The target was a DUF11 domain-containing protein from Ectobacillus.

Target sequence: MLEVVIFVRGEEVGAAWENTITVRSGQRVHVKIEVCNNGRDKVNHFSLSHMLRDNMILMPVTLDAQEGEATVLFRLIRWIIPSLQPGQCAILYFGVVVGDNKSPILTASYTYRALKQLKGPYLAKKAVFQTDGM

Starting binder: MRRREEEKRREIRRIAKEMYRELRRRESGGDGGEMARRAVEKIESLDDYDEEEKEEVFALFLTLILDAGDVSLVLRFMKKYFRILD

Folding the sequences together gives this model.
């Protein structure tokens, strides 16, 4: 079973990765998307996509995939991992600048192959952006 | 509450897959702008879903298109739905 989770973090020293963050306009937020193959079968061709909202600006130099390859086309982030062994995890990191926050969630969707069968599409476990004072 | 959330997740996936199957039945040189418009209209017709849930339907639908390798349709969606310039 593949588990995909989105974590977010602010820039303060000692900030922890959480599934929720309180943000203000202009705040920089670090994101990681973690995929773990918790099953017994090898996973092939893991493909994840995330479309950034128009109020979020990717910091392009922050895009960093531990495994596979991450690319950007406009607001579309795509992460492809050719294979994940049982018990293997991988992380995609990127940073965003959050503008006028009108969307309360950050989510991603993915597919993969296991036992030569296409699985998905599924949604990652989301992260939630909260506004202070609203 | 747990049961309603699980049912909604299954329904969201079902809707996205059905949108994709409908796209494939009609696709054979069709106008990508029209297909994007129809998909947006279908998502907006989901009376029992909030904006977050509608975005989830759209995200799942988009992933199916990308998995099929139809990048040009994705770009047309970006131009129509996400206000991304050409």
């Amino acid at each position: 079973m593949l588990e995909v989770v989105i974590f977010v973090r602010g820039e303060e020293v000692g900030a922890a990765w959480e599934n929720t963050i309180t943000v203000r306009s202009g705040q920089r937020v670090h994101v990681k998307i973690e995929v773990c193959n918790n099953g017994r079968d090898k996973v092939n061709h893991f493909s994840l996509s995330h479309m950034l909202r128009d109020n979020m600006i990717l910091m392009p130099v922050t895009l960093d995939a531990q495994e596979g390859e991450a690319t950007v086309l406009f607001r579309l982030i795509r992460w492809i991992i050719p294979s994940l062994q049982p018990g293997q995890c991988a992380i995609l990191y990127f940073g965003v600048v959050v503008g006028d926050n009108k969307s309360p969630i950050l989510t991603a969707s993915y597919t993969y192959r296991a036992l030569k069968q296409l699985k998905g599409p599924y949604l990652a476990k989301k992260a939630v952006f909260q506004t202070d004072g609203m | 509450m747990r049961r309603r959330e699980e049912e909604k997740r299954r329904e969201i996936r079902r809707i996205a897959k059905e949108m994709y199957r409908e796209l494939r039945r009609r696709e054979s040189g069709g106008d990508g702008g029209e297909m994007a418009r129809r998909a947006v209209e279908k998502i907006e017709s989901l009376d029992d879903y909030d904006e977050e849930e509608k975005e989830e339907v759209f995200a799942l639908f988009l992933t199916l298109i990308l998995d099929a390798g139809d990048v040009s349709l994705v770009l047309r969606f970006m131009k129509k739905y996400f206000r991304i310039l050409d």

All structures and binding effects described here were predicted by a model, and none was measured in an experiment.

## Mutant 1: Leu64

Phenylalanine in place of the binder's Leu64 ranked worse than the parent, here the starting design. This helix 3 leucine had rested against the target's Pro121. The mutant could not be placed reliably on the target, so crowding by the larger ring was only a possible explanation.

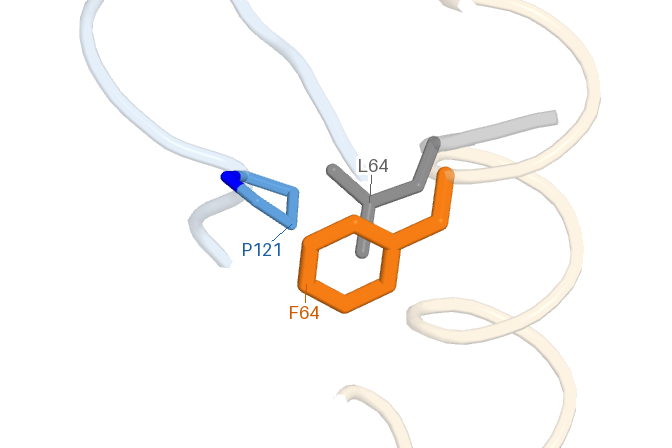
Phenylalanine (orange) in place of the binder's Leu64 (gray), with the target's Pro121 (blue). Here and below, any dashes link polar atoms that lie close in one sampled model; only those that persist from model to model count as bonds in the text.

## Mutant 2: Glu52 and Leu66

Arginines in place of both Glu52 and Leu66, on binder helix 3, ranked worse. Glu52 had touched the target's Ile105 and formed a salt bridge with its Lys126, while Leu66 lay against target Leu76. The mutant's binding mode was uncertain. Charge repulsion from Lys126 and loss of nonpolar packing were both plausible, but their effects could not be separated.

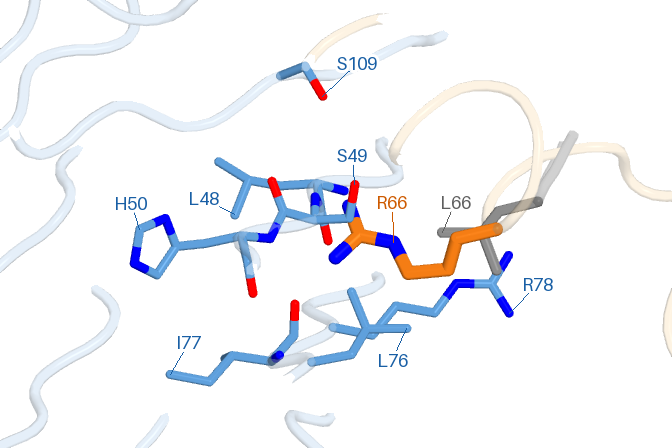
Arginine in place of Leu66, overlaid on the parent's pose, near target Ser49, Leu76 and Arg78.

## Mutant 3: Leu60

With arginine in place of Leu60, the binder ranked worse. The leucine had reached from helix 3 into a patch formed by the target's Pro121, Tyr122 and Leu123. No dependable complex emerged, but a charged group probably suited this largely nonpolar surface poorly.

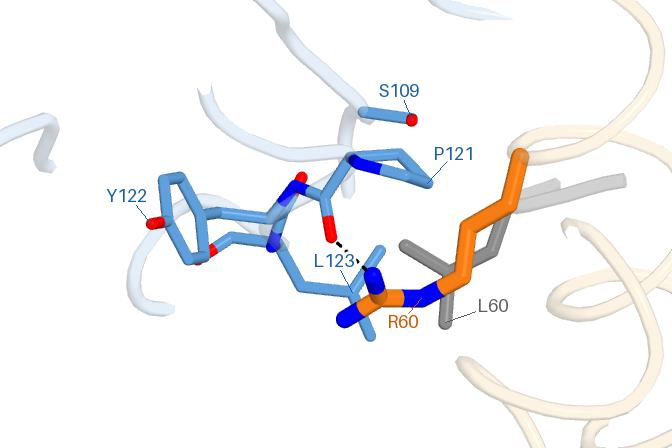
Arginine in place of Leu60, with target Ser109, Pro121, Tyr122 and Leu123.

## Mutant 4: Leu66 and Leu85

Glycine in place of Leu66 and lysine in place of Leu85 left the binder's rank about unchanged, and the parent was kept. Glycine removed the side chain that had met target Leu76, whereas Leu85, in a loop, had only grazed target Phe74. Because the mutant's placement was uncertain, this was weak evidence that either leucine was dispensable.

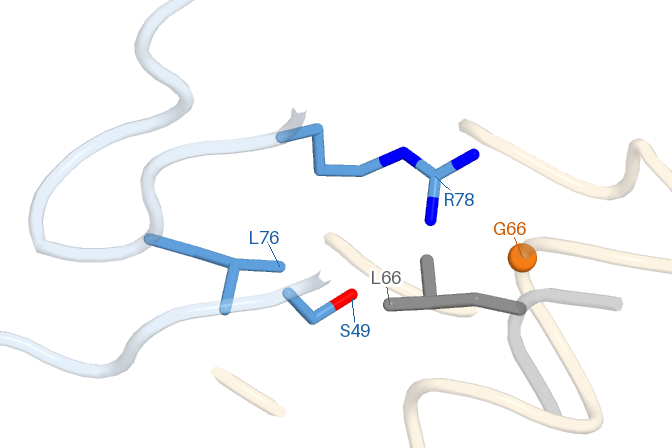
Glycine in place of Leu66, with target Ser49, Leu76 and Arg78.

## Mutant 5: Glu56 and Leu66

A binder with aspartate in place of Glu56 and isoleucine in place of Leu66 ranked about level with the parent and was set aside. Asp56, on helix 3, stayed against target Leu123 and added a salt bridge to Lys126. Ile66 kept the contact with target Leu76 and reached Arg78, which also paired with binder Asp67. These gains may have been offset by the loss of binder Thr63's hydrogen bond to target Ser49 and binder Met78's contact with target Phe74.

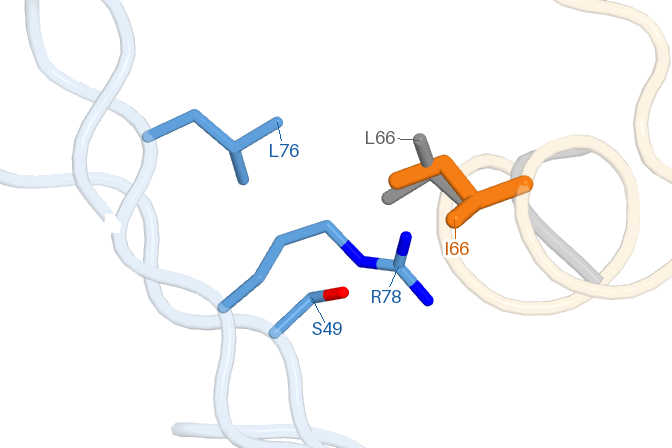
Isoleucine in place of Leu66, with target Ser49, Leu76 and Arg78.

## Mutant 6: Arg9 and Leu75

Glutamate in place of the binder's Arg9, together with lysine in place of Leu75, ranked far better, and this mutant became the parent. On helix 1, Glu9 settled against target Leu123, which the arginine had hardly reached. On helix 4, Leu75 had covered target Leu73 and Phe74, but the lysine only brushed Phe74. Elsewhere, binder Glu55 met target Met51, binder Val71 met target Leu73, and binder Glu56 formed a salt bridge with target Lys126. Reversing the charge at position 9 may have suited this arginine- and lysine-bearing face, although neither mutation was tried alone.

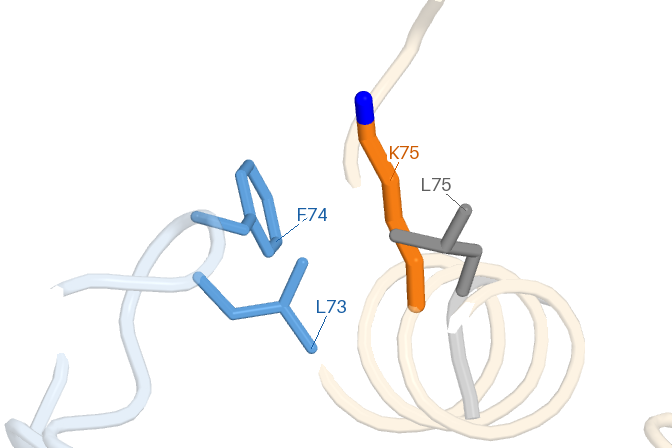
Lysine in place of Leu75, with target Leu73 and Phe74.

## Mutant 7: Arg13

Lysine in place of Arg13, on binder helix 1, ranked far worse than the new parent. The arginine had lain against target Tyr122, and the mutant gave no trustworthy complex. Since the charge was preserved, the result suggested a role for arginine's reach or its flat guanidinium group, which associates well with aromatic rings.

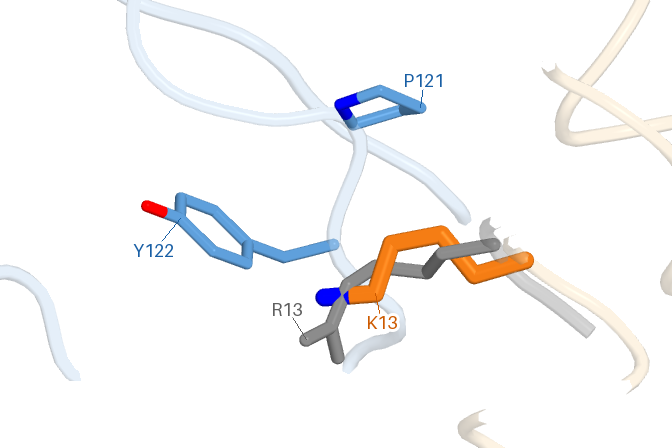
Lysine in place of Arg13, with target Pro121 and Tyr122.

## Mutant 8: Arg13 and Phe82

The binder carrying tyrosine in place of Arg13 and arginine in place of Phe82 ranked far worse. In the parent, Arg13 had met target Tyr122, and Phe82 on helix 4 had met target Met51. The new contacts could not be established. Losing Arg13 might have been enough, as the lysine mutant suggested, but a charge beside the nonpolar methionine could also have contributed.

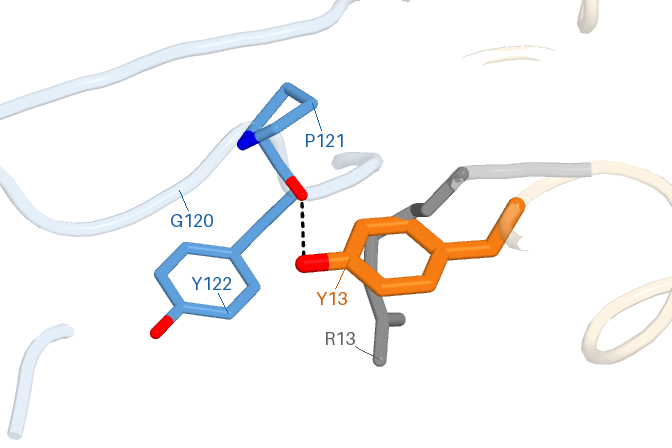
Tyrosine in place of Arg13, with target Gly120, Pro121 and Tyr122.

## Mutant 9: Leu62

Aspartate in place of Leu62, on binder helix 3, ranked far worse. The leucine had made only glancing contact with target Met51 and the mutant had no reliable placement, so contacts did not explain the drop. Partial burial of a charge, or aspartate's poor fit within a helix, may have been responsible.

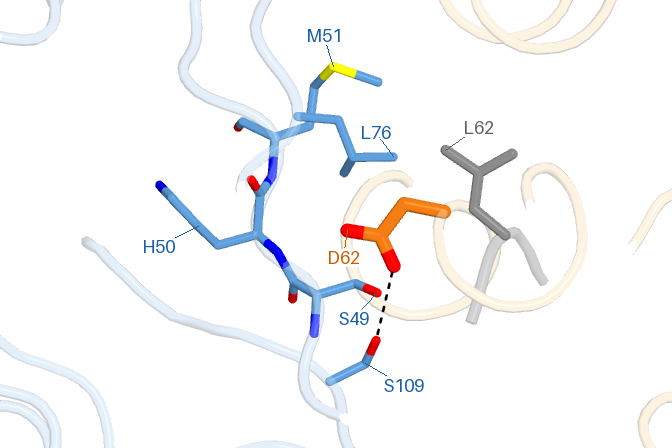
Aspartate in place of Leu62, with target Ser49, His50, Met51, Leu76 and Ser109.

## Mutant 10: Phe58

With methionine in place of Phe58 on helix 3, the binder ranked far worse. Both side chains touched target Met51, and binder Met78 now did too. However, binder Glu9 and Glu55 came away from target Leu123 and Met51, respectively, and binder Asp67 lost its hydrogen bond to target Thr111. These scattered losses suggested that the rigid ring had seated the binder in a way that flexible methionine could not.

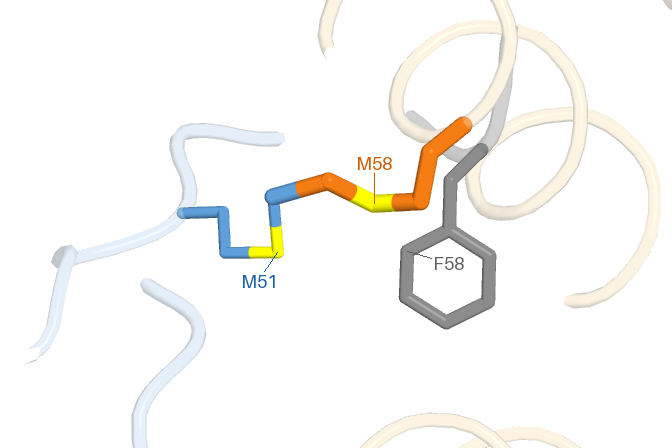
Methionine in place of Phe58, with target Met51.

## Mutant 11: Glu9 and Glu56

Alanine in place of the binder's Glu9, combined with aspartate in place of Glu56, ranked about the same, and neither was carried forward. Ala9 lost the contact with target Leu123, while Asp56 preserved both the packing against Leu123 and the salt bridge to target Lys126. Binder Met78 gained contact with target Met51. Glu9 thus appeared nonessential here, so any earlier benefit at this position might have come from removing arginine.

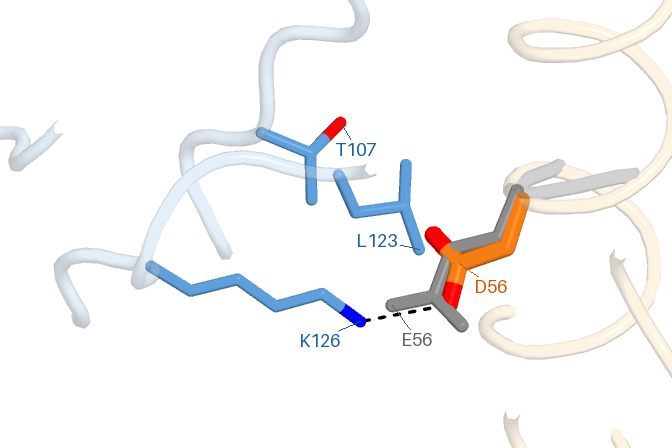
Aspartate in place of Glu56, with target Thr107, Leu123 and Lys126.

## Mutant 12: Asp67 and Phe82

Tyrosines in place of the binder's Asp67 and Phe82 ranked far worse. From helix 3, Asp67 had made a hydrogen bond to target Thr111 and a salt bridge to Arg113, while Phe82 had leaned on target Met51. A neutral tyrosine could not replace that ion pair, but with paired mutations and an uncertain complex, the cause remained open.

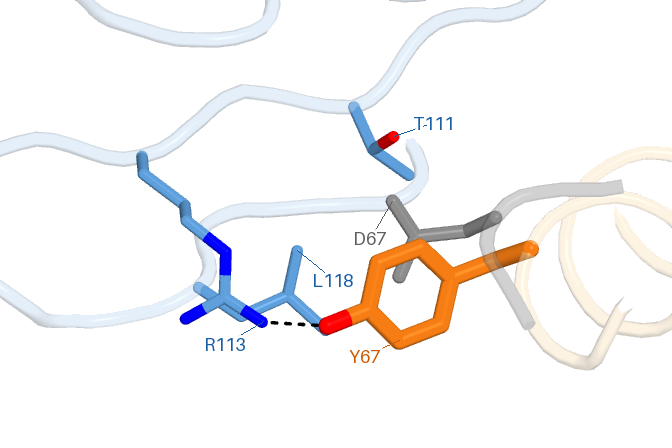
Tyrosine in place of Asp67, with target Thr111, Arg113 and Leu118.

## Mutant 13: Glu55

Phenylalanine in place of Glu55, on binder helix 3, ranked better and gave the next parent. The salt bridge to target Arg53 disappeared, but the ring still lay against Met51 and Arg53 and extended to Thr107. Binder Met78 shifted from target Arg75 to Met51, binder Phe82 reached target Asp54, and binder Thr63 lost its hydrogen bond to target Ser49. Broader nonpolar packing apparently outweighed the lost polar interactions, as an aromatic ring can suit both methionine and arginine.

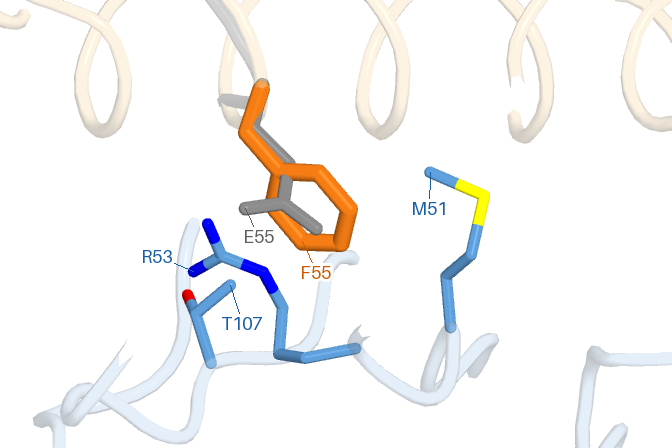
Phenylalanine in place of Glu55, with target Met51, Arg53 and Thr107.

## Mutant 14: Glu56 and Leu66

Given lysine in place of Glu56 and tyrosine in place of Leu66, the binder ranked far worse. Lys56 still touched target Leu123 but lost the salt bridge to Lys126. Tyr66 retained the packing on target Leu76 and Arg78 and the backbone hydrogen bond to Arg78. Binder Val71 left target Leu73, and binder Met78 regained target Arg75. Repulsion between the lysines was a likely cost, though tyrosine's bulk may also have displaced helix 4.

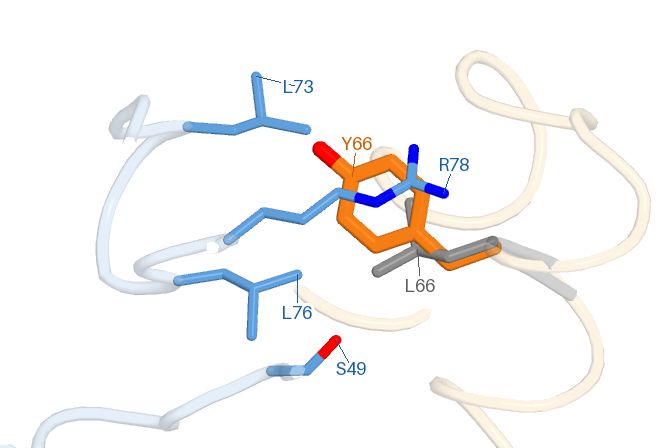
Tyrosine in place of Leu66, with target Ser49, Leu73, Leu76 and Arg78.

## Mutant 15: Leu60 and Lys75

Methionine in place of the binder's Leu60 and glutamate in place of Lys75 ranked better, and both passed into the parent. Met60 held the target's Pro121, Tyr122 and Leu123 but no longer met Ser109, while position 75 moved from target Leu73 to Phe74. Binder Glu9 and Arg13 gained hydrogen bonds to the target backbone at Leu123 and Pro121, respectively, and Arg13 also rested against that proline. Binder Phe55 lost target Thr107, and binder Ala59 lost its backbone hydrogen bond to target Ser109. Closer engagement of helix 1 may have explained the gain, which could not be assigned to either mutation.

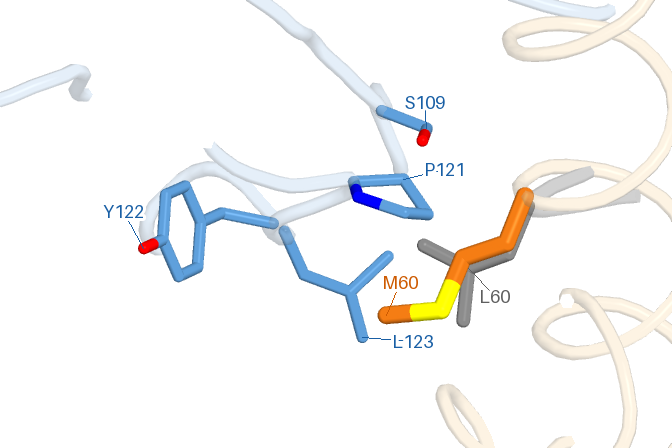
Methionine in place of Leu60, with target Ser109, Pro121, Tyr122 and Leu123.

## Mutant 16: Leu66 and Phe82

The binder with phenylalanine in place of Leu66 and tyrosine in place of Phe82 ranked far worse. Phe66 stayed against target Leu76 and Arg78 but lost the backbone hydrogen bond to Arg78, and position 82 moved from target Asp54 and Arg75 to Met51. Along helix 4, binder Val74 left target Leu73 as binder Glu75 reached it, and binder Met78 exchanged target Met51 and Leu73 for Arg75. Either larger side chain could have disturbed the seating of this helix.

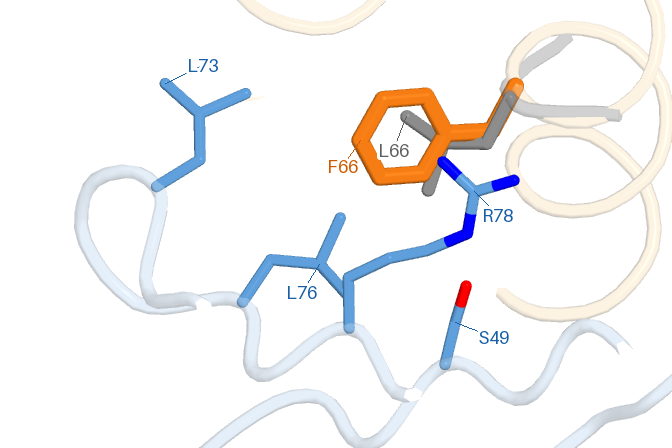
Phenylalanine in place of Leu66, with target Ser49, Leu73, Leu76 and Arg78.

## What the predictions favored

Mutant 15 was the best design overall, ranking far better than the start with a confidently predicted interface. It carried glutamate in place of Arg9, phenylalanine in place of Glu55, methionine in place of Leu60 and glutamate in place of Leu75.

Final binder: MRRREEEKEREIRRIAKEMYRELRRRESGGDGGEMARRAVEKIESLDDYDEEEKFEVFAMFLTLILDAGDVSLVERFMKKYFRILD

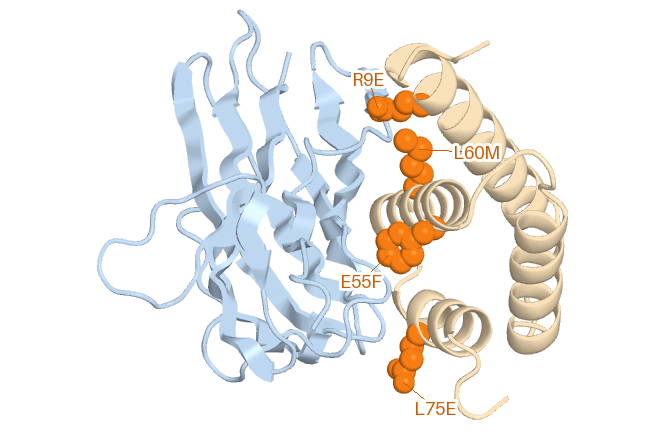
The final complex, with the target pale blue, the binder pale orange and side chains that differ from the start as orange spheres.

The predictions favored a largely nonpolar face on binder helix 3. Phe55, Phe58 and Leu62 gathered around target Met51, Met60 and Leu64 covered target Pro121, and Leu66 met target Leu76 and Arg78. Acidic side chains complemented the surrounding positive charges: binder Glu52, Glu56 and Asp67 paired with target Arg53, Lys126 and Arg113, respectively, and aspartate also seemed acceptable at 56. Binder Thr63 supplied a hydrogen bond to target Ser109. On the flanks, binder Arg13 held target Pro121 and Tyr122, while the nonpolar Val71, Val74, Met78 and Phe82 of helix 4 covered the target from Leu73 to Leu76. Binder positions 9 and 75 appeared more permissive, accepting glutamate or alanine at 9 and either charge at 75.

The clearest binder changes to avoid, by these predictions, were lysine at 13, methionine at 58, arginine at 60, aspartate at 62 and phenylalanine at 64. Positive charge at 52 or 56, arginine or an aromatic ring at 66, and replacement of Asp67 or Phe82 also looked unfavorable, though that evidence came only from paired mutations.